The target is the dinitrogenase iron-molybdenum cofactor biosynthesis protein from Clostridium carboxidivorans.

Target sequence: MLLAYSKYILYIKECLNIEFFMKLQFEFGGEFMNYKVAFVSNDGKNVNENFETSRKLFIFEIKENIAEYLETRESDLCFEERGHNEKHMKTLLNLISDCKAIFVKNIGYMALVFLKFNGIKAFETDYSISDVIEGILSSSFEI

Starting binder sequence: QRRARLTIKPRKGEPPMSLAESSAELAEQVAEQLEERDPELYREAKRRLDAARNGGDDEALEDEAFDLFEEMVEKYDIEIDFEEEDDEQ

Modelled complex:
């Protein structure tokens, strides 16, 4: 109880962005099924890449309030093909079709619409993967 | 001003379908909501998507759906709102 309360206070103080963490609680707070979330990152530490230009997707599975790294998924397209927005976007959408949510630094309108239509929630952030995961897991905490 | 604000019903809770078919459904919903403004666009969109479906090639259907969506967004500067599940009564 005290540790979970302290973690909540720490997120508020560090971020000063209550809206982002409230969105996490809204999306994940009532979820009891196992699900996957994806992070777009070039270093495996921070959410720091745009969706449409990304190469690596770090996949975590959330089970009963435990987050486990599952795998890294990569686009097979060469650098030049990744510059062709439509083809690369289709590849990325297929790579995360089993995910409930994706975390990116930025995402274009077209990709956002397709994700939302397919029930995949997109979050724009530049937080670390560990901070976002802590926010997701804290959303299941009820006082 | 050509800005169009459309409301789209997301697929949350529906059976899974391929990216090609889900993309086609999205393009159809957008075109359907533009029907009063541009009936020719609506008819053309339906014709192109139906032809791609009948061809049986998922890649061709996916390409057609993405092309149509991009064309409609460029023509009308579309802003899409998705229906929310959490309505308070």
């Amino acid at each position: 109880m005290l540790l979970a309360y302290s973690k909540y206070i720490l997120y508020i103080k560090e971020c000063l962005n209550i809206e982002f963490f409230m969105k996490l609680q809204f999306e994940f707070g009532g979820e009891f099924m196992n699900y996957k979330v994806a992070f777009v990152s070039n270093d495996g530490k921070n959410v720091n890449e745009n969706f449409e230009t990304s190469r690596k997707l770090f996949i975590f599975e959330i089970k009963e309030n435990i987050a486990e790294y599952l795998e890294t998924r990569e686009s097979d397209l060469c650098f030049e093909e990744r510059g062709h927005n439509e083809k690369h976007m289709k590849t990325l959408l297929n790579l995360i079709s089993d995910c409930k949510a994706i975390f990116v630094k930025n995402i274009g309108y077209m990709a956002l619409v397709f994700l939302k239509f397919n029930g995949i929630k997109a979050f724009e952030t530049d937080y670390s993967i560990s901070d976002v995961i802590e926010g997701i897991l804290s959303s299941s905490f009820e006082i | 001003q050509r800005r169009a604000r459309l409301t789209i019903k997301p697929r949350k809770g529906e059976p899974p379908m391929s990216l090609a078919e889900s993309s086609a459904e999205l393009a159809e919903q957008v075109a359907e909501q533009l029907e009063e403004r541009d009936p020719e666009l609506y008819r053309e969109a339906k014709r192109r998507l139906d032809a791609a479906r009948n061809g049986g090639d998922d890649e061709a259907l996916e390409d057609e759906a993405f092309d149509l969506f991009e064309e409609m967004v460029e023509k009308y500067d579309i802003e899409i709102d998705f229906e929310e599940e959490d309505d308070e009564q």

Every structure and ranking here comes from computation, not from measured affinities.

The first mutant, R11I with E70K, ranked far lower than the starting design. The binder's loop residue R11 had lain against target F117 and shared a backbone hydrogen bond with it, while E70, on helix 3, sat near the like-charged target E86. The mutant could not be placed reliably on the target, so its contacts were unknown and neither edit could be singled out.

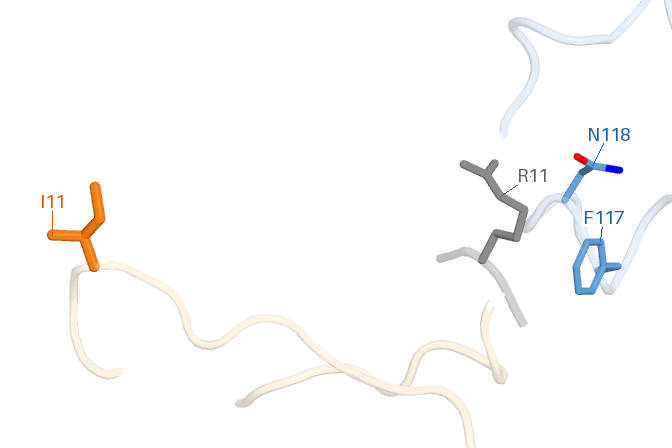
R11I laid onto the earlier pose near target F117 and N118, with the old side chain gray, the new one orange and target residues blue. In every panel, a dashed line is a polar contact in that particular model; a bond that most other predictions lack is treated as absent in the text.

S23H with F82L was predicted to bind worse. On helix 1, H23 kept the serine's contact with target F114 and added a hydrogen bond to target N118. On strand 2, L82 still reached target V113 and K116 but lost F117. Giving up that aromatic pairing may have outweighed the new bond, though the edits were not tested separately.

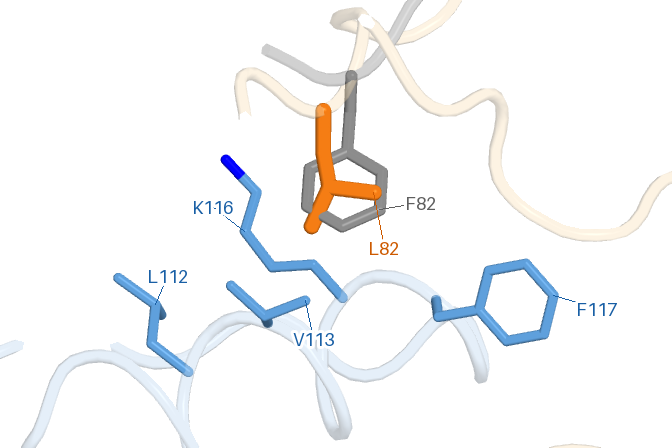
F82L beside target V113, K116 and F117.

Predicted affinity was also lower for P10Y with I80Y. Loop residue Y10 leaned on target F117, which the proline had only grazed, and Y80 on strand 2 added packing against target Y109. However, binder R11 lost its hold on F117, backbone bond included, and binder E62 left target K90. The bulkier rings may have gained local contacts at their neighbours' expense.

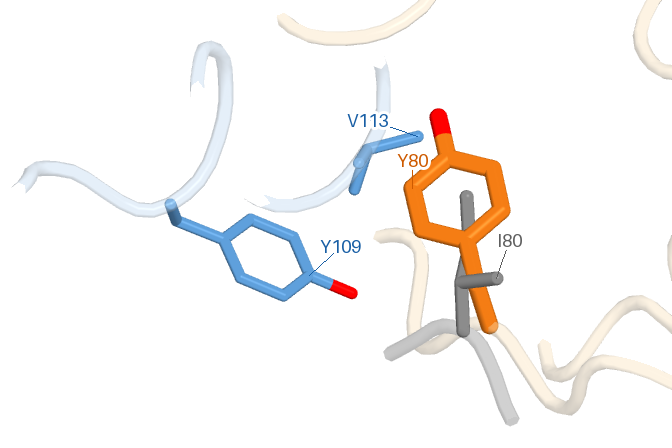
I80Y beside target Y109 and V113.

Combining E62K and F66Y greatly reduced predicted binding. Both lay on helix 3, where E62 had rested against target K90 and F66 had nestled among target E86, M89, K90, L93, M110 and F114. No dependable complex emerged. A lysine facing K90 could be repelled, but this mutant alone could not establish that.

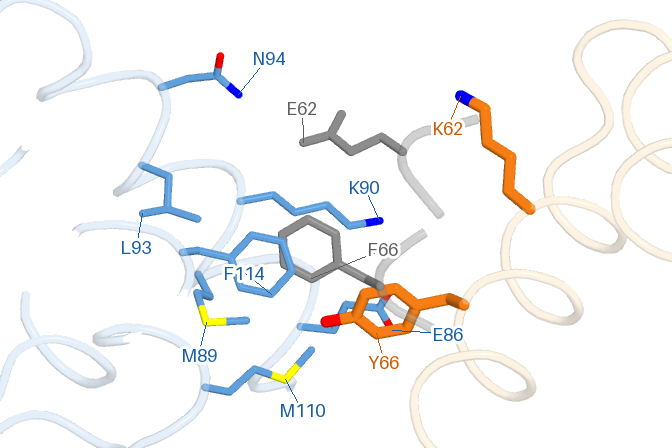
F66Y and E62K laid onto the earlier pose near target E86, M89, K90, L93, M110 and F114.

S22G with F69S ranked far lower, again without a trustworthy placement. S22, on helix 1, had hydrogen-bonded to target N118, and F69, on helix 3, had covered target M110, V113 and F114. Glycine has no hydroxyl and tends to loosen helices, while serine cannot fill the space of a phenyl ring. Either loss could have mattered.

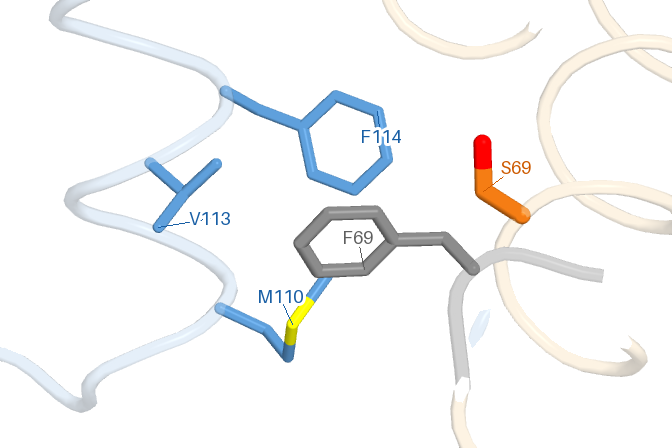
F69S beside target M110, V113 and F114.

D86E left predicted binding essentially unchanged. This binder loop position made no consistent contact with the target as either acid, so the extra length probably had little to act on. Binder L19 picked up a contact with target K90, but the starting design remained the current lead.

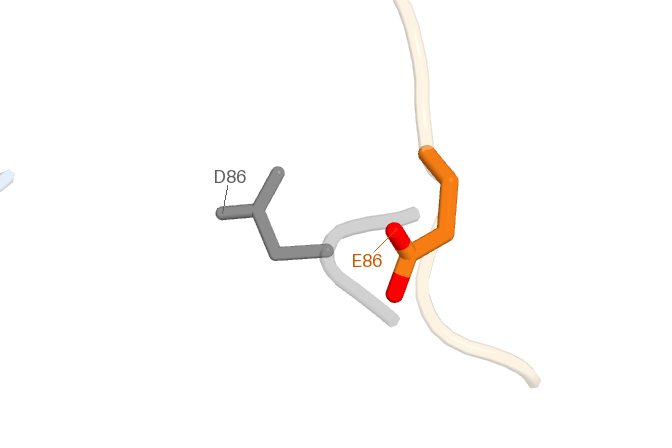
D86E, with the old binder laid onto the new pose and no target residue close enough to draw.

S23W with I78V improved predicted binding. Where serine had touched target F114, the broad indole of W23 spanned both F114 and M110, a good chemical match for that nonpolar surface. On strand 2, V78 formed a backbone hydrogen bond to target Y109, which I78 had scarcely reached.

The surroundings rearranged too. Binder L19 and S22 gained contact with F114, and P10 with target F117, while binder F66 and F69 withdrew from F114 and F66 also left target L93. Helix 1 seemed to have taken over F114 from helix 3. The credit could not be divided between the edits, and both were carried forward in the current lead.

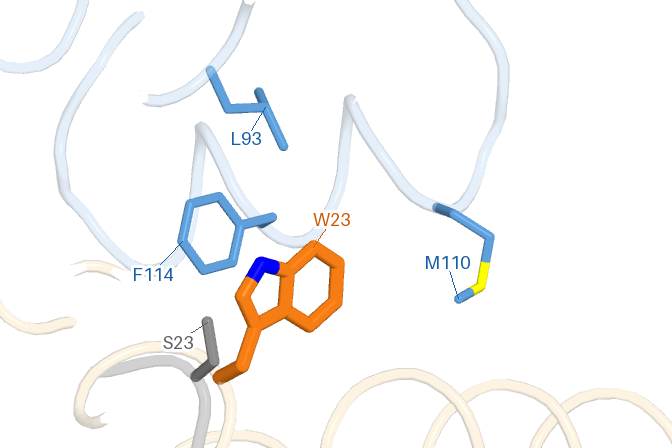
S23W beside target L93, M110 and F114.

I80L ranked about level with the current lead and was not kept. Like isoleucine, leucine at this strand position touched target V113 and made a backbone hydrogen bond to target Y109. That bond needs no particular side chain, and the two residues are similar in size and hydrophobicity, which probably explains the tolerance.

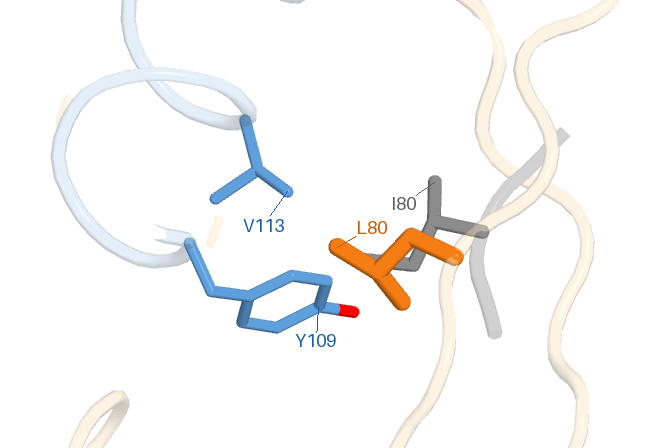
I80L beside target Y109 and V113.

E25P with F69Y was predicted to bind far worse. Binder E25 had lain against target F117, and binder F69 against target M110 and V113, but the mutant's position was too uncertain to read contacts from. Proline lacks the backbone NH that helix 1 would need, and tyrosine might have pushed a hydroxyl into a nonpolar patch. Either explanation was plausible.

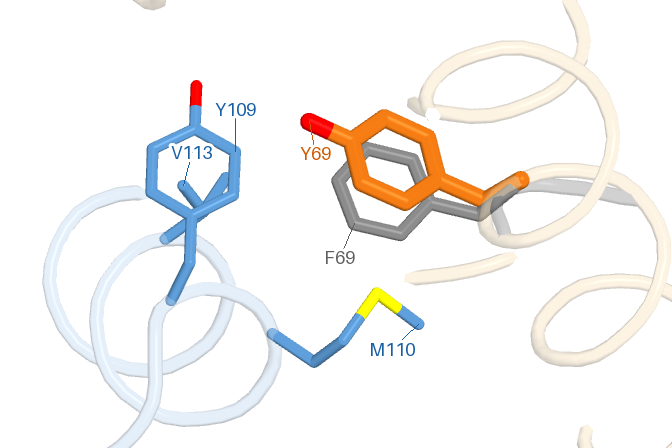
F69Y laid onto the earlier pose near target Y109, M110 and V113.

F66Y on its own ranked higher and joined the current lead. The binder's tyrosine touched the same target residues as the phenylalanine had: E86, M89, K90 and M110. The contacts therefore did not explain the gain, although a ring with a polar tip may suit a site mixing methionines with charged residues. This result cast suspicion on E62K in the earlier pairing, with the caveat that the binder had since changed elsewhere.

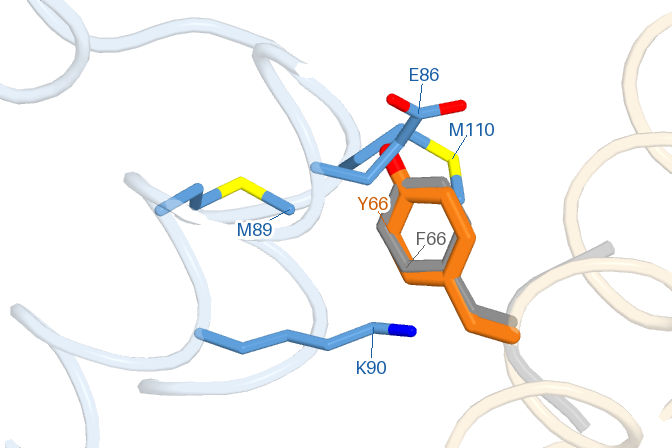
F66Y among target E86, M89, K90 and M110.

Predicted affinity stayed about the same with K9R, which was not adopted. Both side chains at this binder loop position were positive and only brushed target F117, so the swap presumably changed little at the interface.

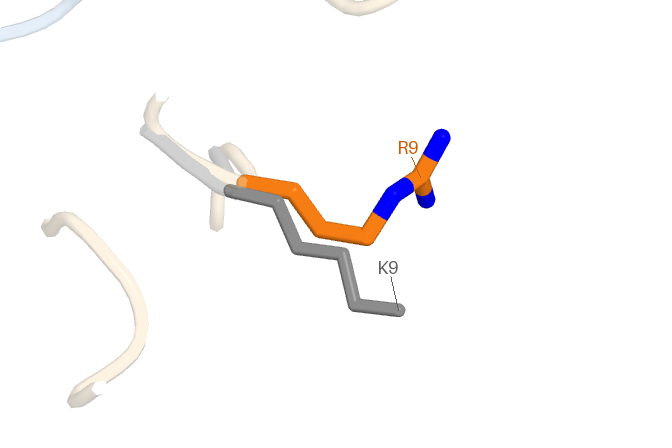
K9R, with no target residue close enough to draw.

R11K, an equally conservative edit in the same loop, ranked lower. The lysine preserved both the backbone bond and the packing with target F117, and even added contact and a hydrogen bond with target N118. Those contacts did not account for the drop. Arginine's flat guanidinium group may suit an aromatic neighbour better than lysine's amine does, so charge alone appeared insufficient.

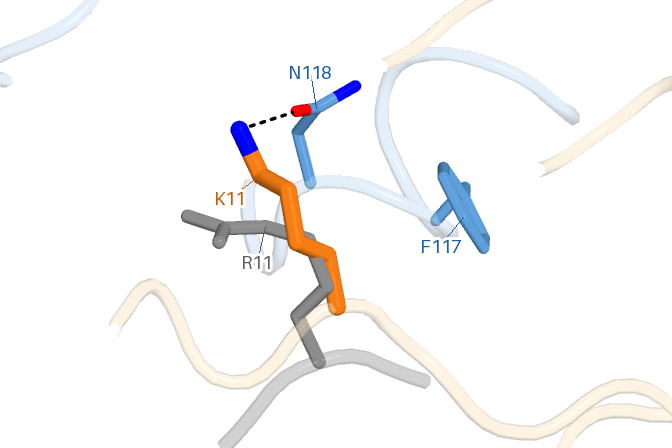
R11K beside target F117 and N118.

I8M with E70K was predicted to bind better, and both edits entered the current lead. On strand 1, M8 maintained the isoleucine's contact with target F117. On helix 3, K70 replaced a like-charge encounter with a salt bridge to target E86, still touching target M110 as the glutamate had. Elsewhere, binder Q29 reached F117, binder P10 moved off it, and binder I80 lost target V113.

Turning repulsion into attraction was the most obvious explanation, but no mutant isolated it. Since E70K was compatible with a gain here, R11I became the likelier cause of the first mutant's decline.

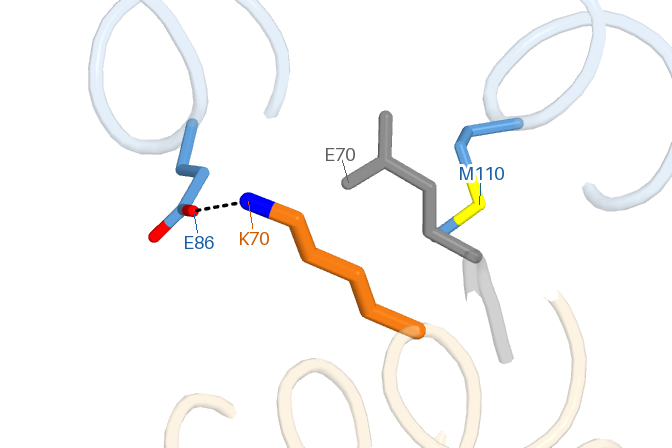
E70K beside target E86 and M110.

Y66L sharply reduced predicted binding. The binder shifted on the target, leaving L66 against target V113 and K116 instead of the tyrosine's partners E86, M89, K90 and M110. Binder M8 also came away from target F117. As both phenylalanine and tyrosine had occupied the original site, a large ring seemed necessary to hold helix 3 there.

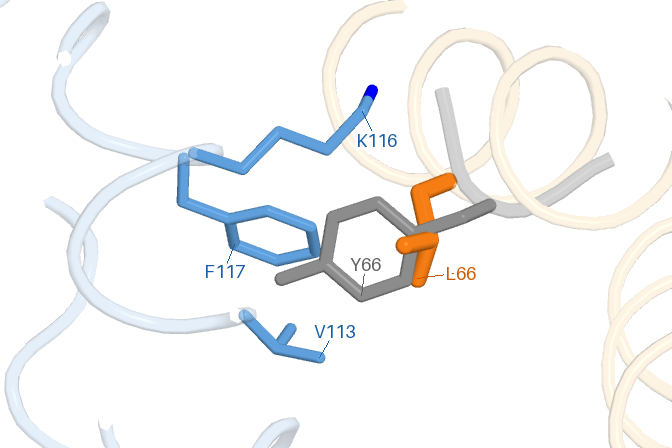
Y66L near target V113, K116 and F117, with the old binder laid onto the new pose.

R11E with E14V ranked lower than the current lead. Binder E11 retained the backbone bond and packing with target F117, and loop position 14 had no lasting target contact before or after. The contacts offered no explanation, and an indirect effect of V14 remained possible. Still, every mutant that replaced R11 had ranked lower, suggesting that the arginine side chain itself mattered.

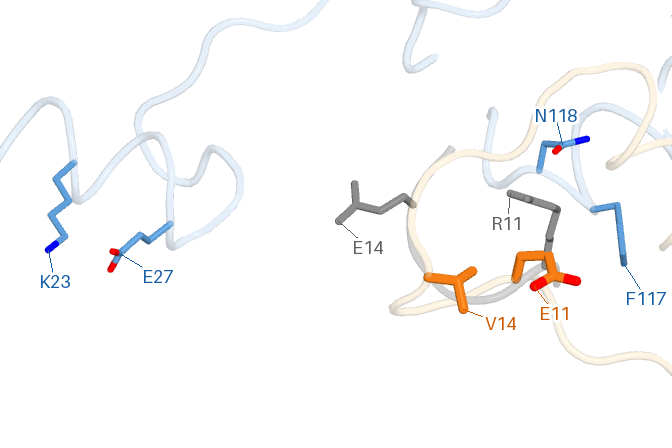
R11E and E14V with target K23, E27, F117 and N118.

With S22A, predicted affinity was far lower, and no reliable complex was obtained. Binder S22 had touched target F114 while hydrogen-bonding to target N118. Alanine suits a helix well and differs from serine only by lacking the hydroxyl, so the missing hydrogen bond was the likely cause. The earlier mutant containing S22G fit this reading too.

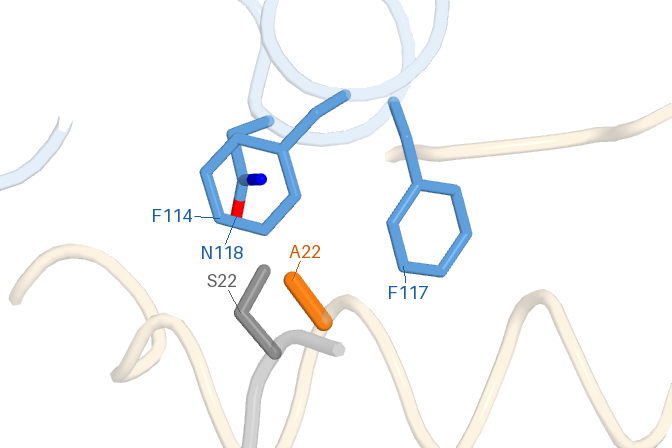
S22A laid onto the earlier pose near target F114, F117 and N118.

The best design overall carried I8M, S23W, F66Y, E70K and I78V. It ranked far higher than the starting design, and its interface was predicted with confidence.

Final binder sequence: QRRARLTMKPRKGEPPMSLAESWAELAEQVAEQLEERDPELYREAKRRLDAARNGGDDEALEDEAYDLFKEMVEKYDVEIDFEEEDDEQ

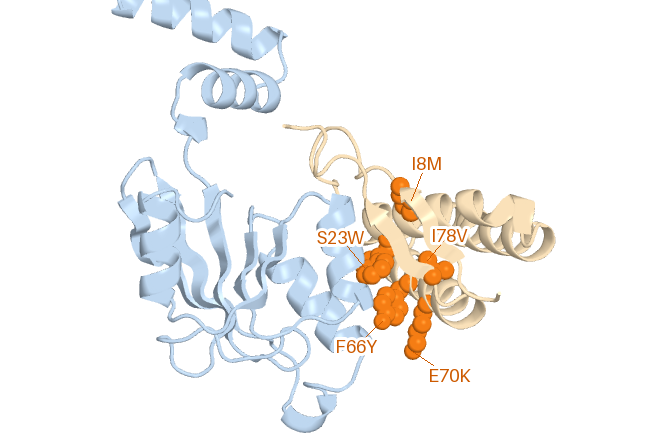
The whole final complex, with the target pale blue, the binder pale orange and side chains that differ from the start as orange spheres.

The predictions favored a binder that covered the target's nonpolar helical surface with large side chains. Binder L19 and W23 lay over target L93 and F114, while binder L26, F69 and F82 converged on target V113. Target F117 was surrounded by binder M8, R11, E25, L26, Q29 and F82. Binder position 66 needed an aromatic ring, preferably tyrosine, against target E86, M89, K90 and M110.

Around this core, the favored polar features were serine at binder position 22 for target N118, arginine at 11, and complementary charges on helix 3, with binder D63 meeting target K90 and binder K70 meeting target E86. Backbone bonds from binder positions 78 and 80 to target Y109 secured strand 2, with isoleucine or leucine equally acceptable at 80.

The clearest things to avoid in the binder, by these predictions, were removing the hydroxyl at 22, losing the ring at 66 and replacing R11, even with lysine. Paired edits argued more tentatively against lysine at 62, proline within helix 1, polar replacements for F69, leucine at 82 and tyrosine at 10 or 80.